Engineer: The surface this nanobody covers takes in helices, strands and a short connecting loop on the HTH TFE/IIEalpha-type domain of transcription factor E from Ignicoccus hospitalis.

The target sequence is: PLEELLEFVRSVAGEDGVRVFKELMRYEDISEEQLTETLGMKPNDVRRALYKLERYGLVRNYKIRNENDGTYIYYWYVDRETLN

The starting binder is: QVQLVESGGGLVQPGGSLRLSCAASGFKSGLFAFYAMGWFRQAPGQGLEAVAAIDGEGTPTYYADSVKGRFTISRDNSKNTLYLQMNSLRAEDTAVYYCAAFKPSLSGRPPTSAYWGQGTLVTVSS

Computed backbone of the complex, before any changes:
């Protein structure tokens, strides 16, 4: 049930965690920069929330290399078992 | 399990209107609102064309140029239903219309959590 999941998210990652997690649920994947833009949160608060959520196995990430400049962009997503 | 069922198709004269509905069932409580939705169409002998899309909060995010100003996408999350209001219909709008529920991928990789309906036929003819 969604309500119980969100209460657990709040307990481990606070209100910032709930905001980030709900936004993540809207996408197959999304980068930290895109999350920051859509939520209007400070980048460090987004990053902190993501790592708290990851610590509890609620979200995961992978990276994609930008071929133009060799940098990496990390994309985050809700772990499928979390939604089950 | 999630199922999407379209309705509202039929035969209509040019200039007429139709309203398509897509009823979703099988979503766990509260989860429908986290899916973007879209209408897609396929005319005989043609590929699949995206017609309109809407985010989980009910904000339209896409209209094909050929339908702008004539079609309106909307949704009612309390009824788990997606709509397409089609006005000023033209012969070129003849197609099978499909609804889909999906989560956008912002990395560019194909989404793996899409659901599709079986389609409803719209025929615009004199």
């Amino acid at each position: 049930p969604l309500e119980e999941l969100l209460e657990f998210v709040r307990s481990v990652a606070g209100e910032d965690g709930v905001r980030v997690f709900k936004e993540l649920m809207r996408y197959e994947d999304i980068s930290e920069e895109q999350l920051t833009e859509t939520l209007g949160m400070k980048p460090n608060d987004v990053r902190r929330a993501l790592y708290k959520l990851e610590r509890y196995g609620l979200v995961r990430n992978y990276k994609i290399r930008n071929e133009n400049d060799g940098t990496y962009i990390y994309y985050w997503y809700v772990d499928r078992e979390t939604l089950n | 399990q999630v199922q999407l069922v379209e309705s509202g198709g039929g035969l209509v004269q040019p200039g007429g209107s139709l309203r398509l509905s897509c009823a979703a069932s099988g979503f766990k409580s509260g989860l429908f609102a986290f899916y973007a939705m879209g209408w897609f169409r396929q005319a005989p002998g043609q590929g699949l064309e995206a017609v309109a899309a809407i985010d989980g909060e009910g904000t339209p995010t896409y209209y094909a140029d050929s339908v702008k100003g004539r079609f309106t996408i909307s949704r009612d999350n309390s009824k788990n239903t997606l709509y397409l209001q089609m006005n000023s219909l033209r012969a070129e709008d003849t197609a099978v219309y499909y609804c889909a529920a999906f989560k956008p991928s912002l990395s560019g990789r194909p989404p793996t959590s899409a659901y599709w309906g079986q389609g409803t036929l719209v025929t615009v003819s004199s």

With each chain numbered sequentially, without an antibody scheme, what touches what?

Analyst: Every structure and outcome here is computed, and none is measured in a lab. In CDR1, binder F34 rests against target L2, K22 and M25. In CDR2, D55 and E57 form salt bridges with target R26. CDR3 runs along target Y27 to I30, pairing backbones with E28 and D29.

Engineer: Round 1 swaps binder S to L at position 29, F to E at position 34 and P to F at position 104. What happens?

Analyst: This is predicted to be severely damaging, so the start remains the running best. No reliable pose emerges. A charge replaces the ring against target L2 and M25, and a bulky ring replaces the proline against target Y27. Either could plausibly disrupt the fit.

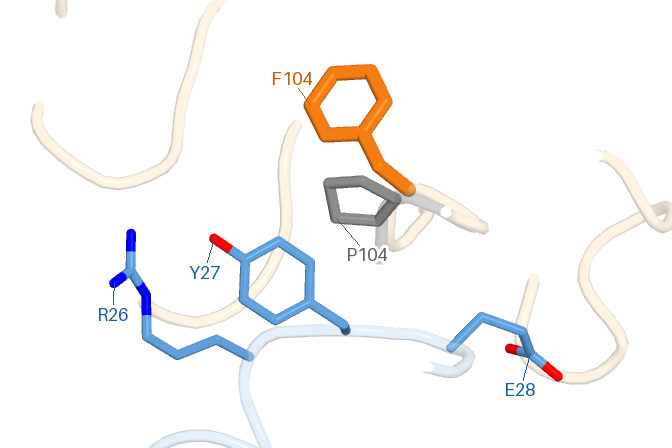
P to F at position 104, with the old side chain gray, the new one orange, and target R26, Y27 and E28 blue. Throughout, dashed lines are the polar contacts of just the one model drawn; some don't hold up in repeat predictions, and the text doesn't count them.

Engineer: Round 2 changes CDR3: L to R at position 106, S to N at position 113 and A to V at position 114.

Analyst: The trio is predicted to be advantageous and carries forward. R106 keeps leucine's contacts with target Y27, I30 and Q34, as its long aliphatic stem allows, and adds a backbone hydrogen bond to Q34. Position 113 loses its bond to target E28, and 114 makes no lasting contact. No single swap can take the credit.

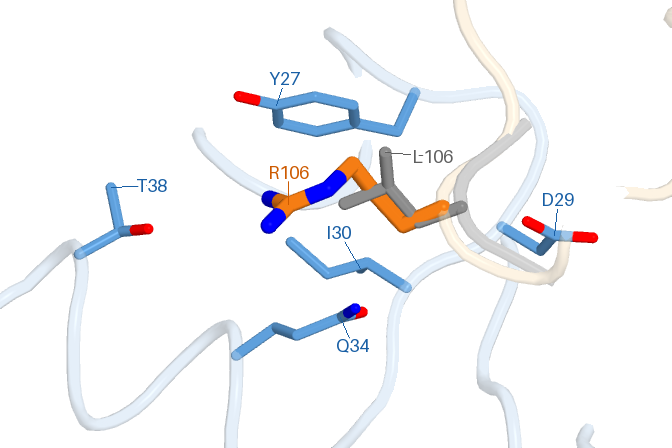
L to R at position 106, with target Y27, D29, I30, Q34 and T38.

Engineer: What about round 3, with L to F at position 31, E to D at position 57 and T to R at position 59?

Analyst: Predicted to be slightly advantageous, these join the running best. F31 settles against target L2 and M25, which leucine only grazes. E57 has only a faint contact with target R26 by now, whereas the shorter D57 forms a salt bridge. Both may help, while R59 stays off the target.

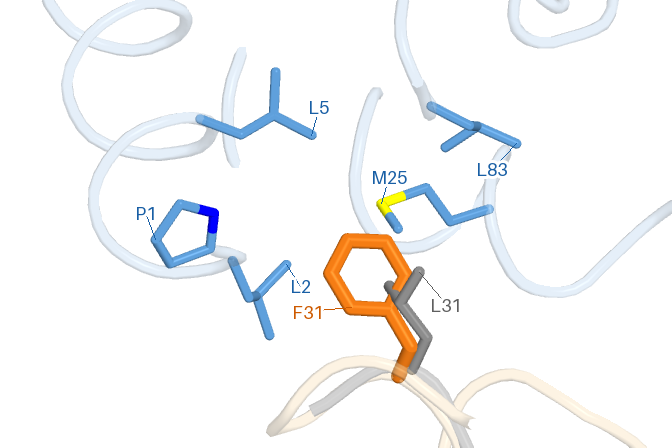
L to F at position 31, with target P1, L2, L5, M25 and L83.

Engineer: Round 4 is T to K at position 112 alone.

Analyst: It is predicted to be tolerated, with no real change, and is not kept. Threonine's hydrogen bonds to target E28 give way to packing, and lysine's charge sits near target R80. That looks unfavorable, so these contacts do not explain the even result.

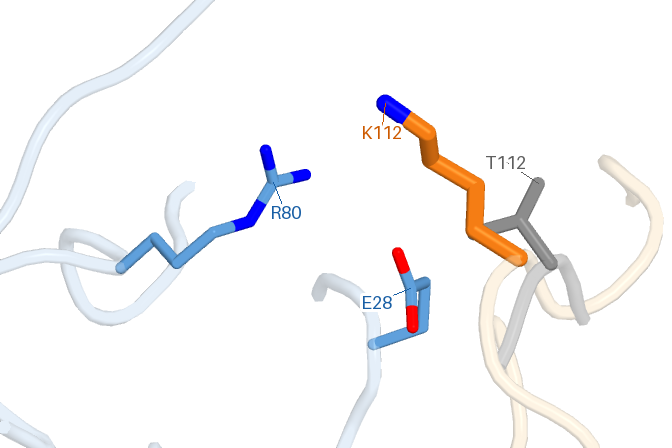
T to K at position 112, with target E28 and R80.

Engineer: Round 5 brings K to R at position 28, F to Y at position 102 and V to A at position 114.

Analyst: The running best stands, as these are predicted to be tolerated without gain. Binder position 28 moves its hydrogen bond from the backbone of target L83 to that of N84. The other two have no stable contact before or after.

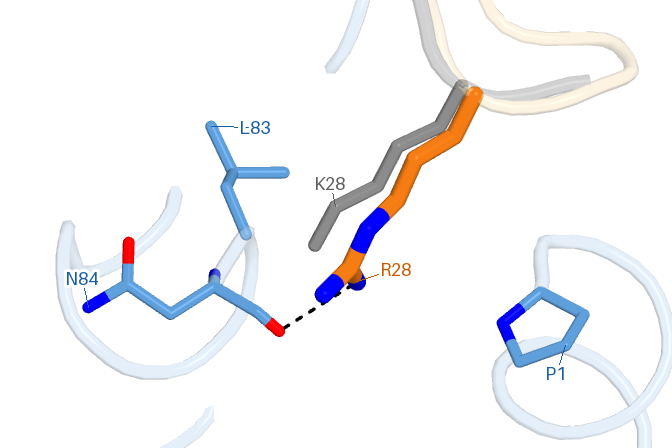
K to R at position 28, with target P1, L83 and N84.

Engineer: And round 6, with F to W at position 102, S to A at position 107 and R to S at position 109?

Analyst: That set is predicted to be damaging and is dropped. S107 hydrogen-bonds to target D29 and Y62 and touches Y75, while R109 lies against target Y62. Neither replacement holds these contacts, probably because the hydroxyl and the long reach are gone. Position 102 remains out of contact.

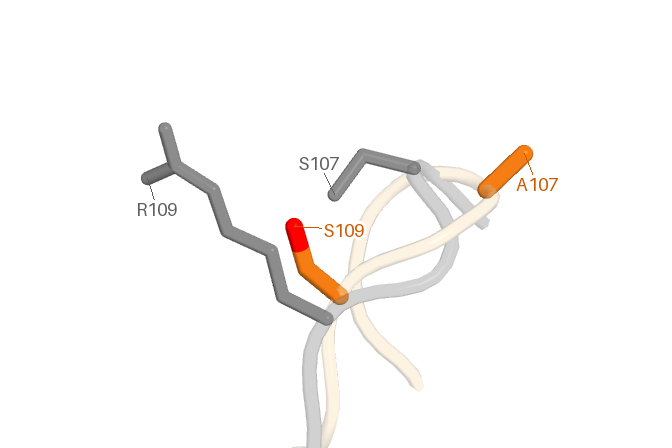
S to A at position 107 and R to S at position 109, with the old binder overlaid on the new pose.

Engineer: Round 7 tries S to E at position 29, F to L at position 32 and G to D at position 56.

Analyst: These are predicted to be damaging too, and none stays. D56 gains a salt bridge to target R26, but binder D55 loses its own, suggesting that the acids compete. E29 still only skims target L2, and position 32 has no steady contact, though it might affect loop shape.

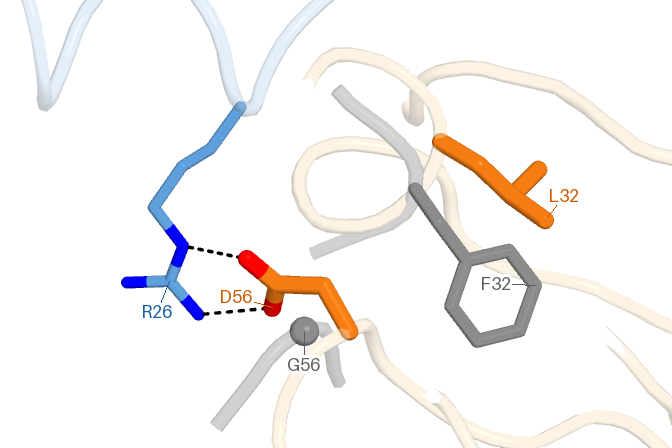
G to D at position 56 and F to L at position 32, with target R26.

Engineer: Round 8 has G to I at position 30, R to V at position 109 and P to H at position 111.

Analyst: The combination is predicted to be heavily damaging and is discarded. I30 gains packing against target P1 and L2, but binder F31 leaves L2 and binder F34 leaves target K22. The short V109 hardly reaches target Y62, and H111 loses proline's light touch on target E28. Removing glycine and proline may also reshape the loops.

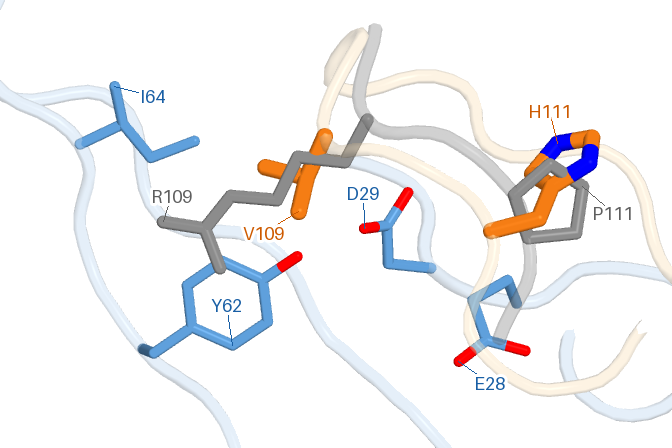
R to V at position 109 and P to H at position 111, with target E28, D29, Y62 and I64.

Engineer: Round 9 pairs S to F at position 29 with two reversals, F to L at position 31 and D to E at position 57.

Analyst: Together they are predicted to be damaging, so the running best holds. Packing against target L2 and M25 loosens, and position 57 loses its salt bridge to target R26. This mirrors round 3, although F29, which just brushes target P1 and L2, could contribute.

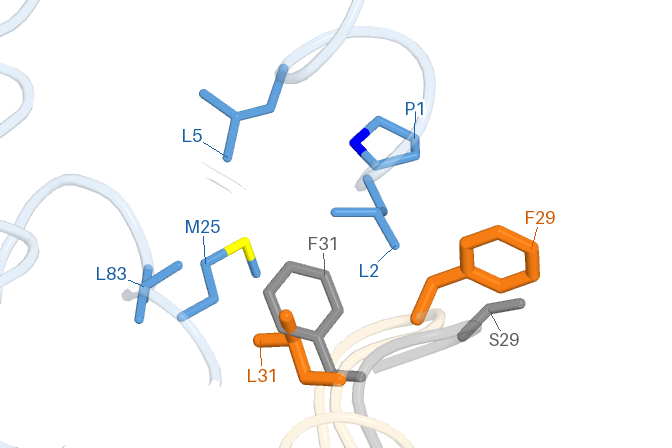
F to L at position 31 and S to F at position 29, with target P1, L2, L5, M25 and L83.

Engineer: How does P to K at position 104 fare in round 10?

Analyst: It is predicted to be damaging, and proline stays. Lysine keeps the backbone bond to target E28 but loses the packing against Y27. Binder D55 also loses its bridge to target R26, and binder K103 packs less. Proline's rigid ring probably both fits the tyrosine and steadies CDR3.

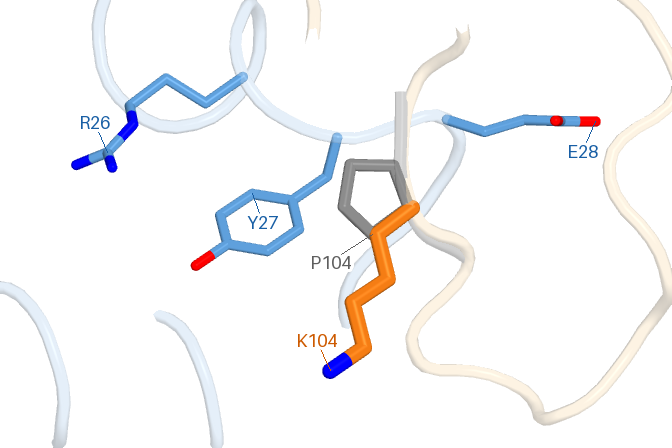
P to K at position 104, with target R26, Y27 and E28.

Engineer: Round 11 changes CDR1: S to P at position 29 and A to S at position 36.

Analyst: The pair is predicted to be mildly advantageous and enters the running best. P29 grazes target L2 as serine does, and position 36 makes no lasting contact, so the contacts leave the gain unexplained.

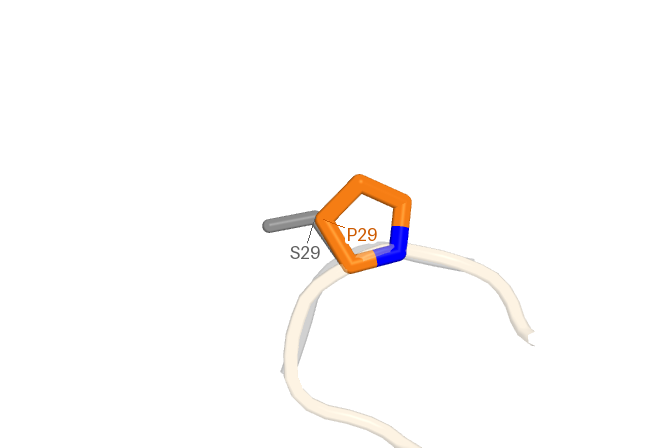
S to P at position 29 of the binder.

Engineer: Round 12 is D to Q at position 57.

Analyst: This lone swap is predicted to be severely damaging, so aspartate remains. Neutral glutamine cannot form the salt bridge to target R26. That suggests the charge matters, though there is no dependable pose to inspect.

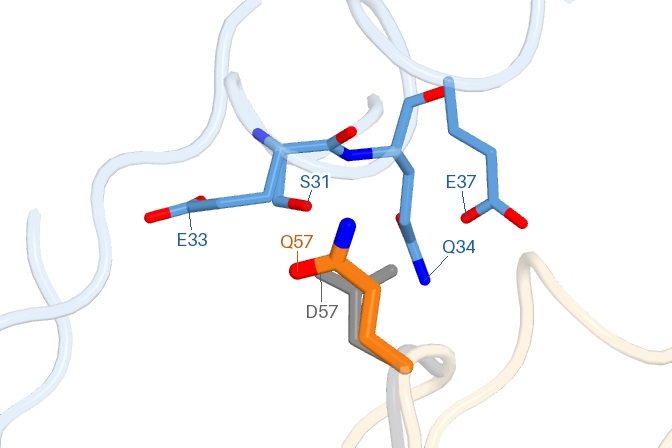
D to Q at position 57, with the old binder overlaid on the new pose and target S31, E33, Q34 and E37 drawn.

Engineer: And S to N at position 105, in round 13?

Analyst: It is predicted to be tolerated, an even trade that is not kept. Serine hydrogen-bonds to target D29, while asparagine bonds to target E28 and the D29 backbone. Binder S107 and R109 lose contacts with target Y62, perhaps cancelling any benefit.

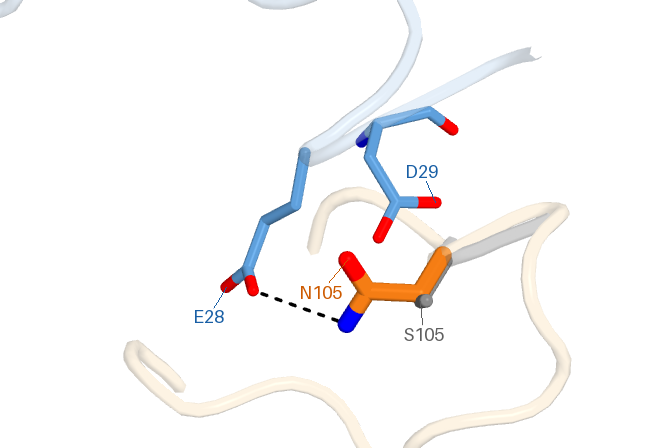
S to N at position 105, with target E28 and D29.

Engineer: Round 14 is K to L at position 103.

Analyst: Leucine is predicted to be slightly advantageous and is kept. It gives up lysine's contacts with target M25 and lies against R26, Y27 and E28, while binder N113 gains hydrogen bonds to target E28. Removing a positive charge beside target R26 may help.

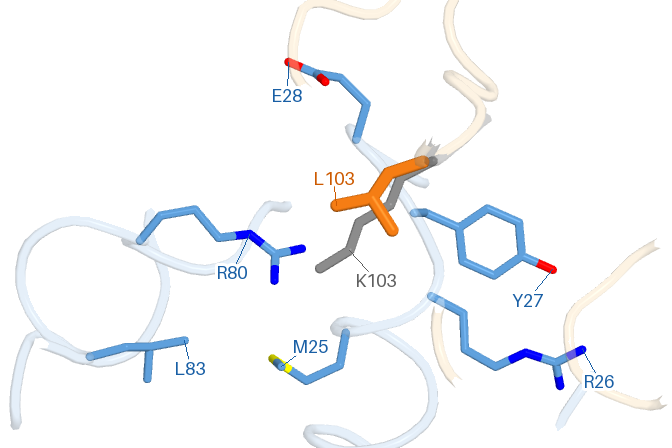
K to L at position 103, with target M25, R26, Y27, E28, R80 and L83.

Engineer: Which design is best overall?

Analyst: The one carrying the swaps from rounds 2, 3, 11 and 14, which is predicted to be far better than the start.

Its sequence is: QVQLVESGGGLVQPGGSLRLSCAASGFKPGFFAFYSMGWFRQAPGQGLEAVAAIDGDGRPTYYADSVKGRFTISRDNSKNTLYLQMNSLRAEDTAVYYCAAFLPSRSGRPPTNVYWGQGTLVTVSS

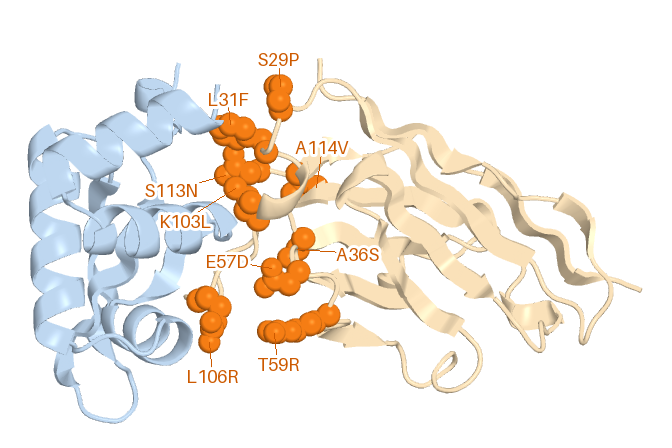
The final complex, with the target pale blue, the binder pale orange, and side chains that differ from the start as orange spheres.

Engineer: What does this target want from a binder?

Analyst: The predictions favor aromatic rings at binder positions 31 and 34 over target L2 and M25, and aspartates at 55 and 57 facing target R26. In CDR3, they favor leucine at 103, proline at 104 and a long side chain at 106 around target Y27, with backbone pairing to target E28 and D29. Small polar side chains at binder 105, 107, 112 and 113 bond to those two acids, and binder R109 reaches target Y62.

The clearest things to avoid are neutralizing position 57 and replacing proline 104. Grouped swaps also argue, less firmly, against a charge at 34, an extra acid at 56, losing the hydroxyl at 107 and shortening 109.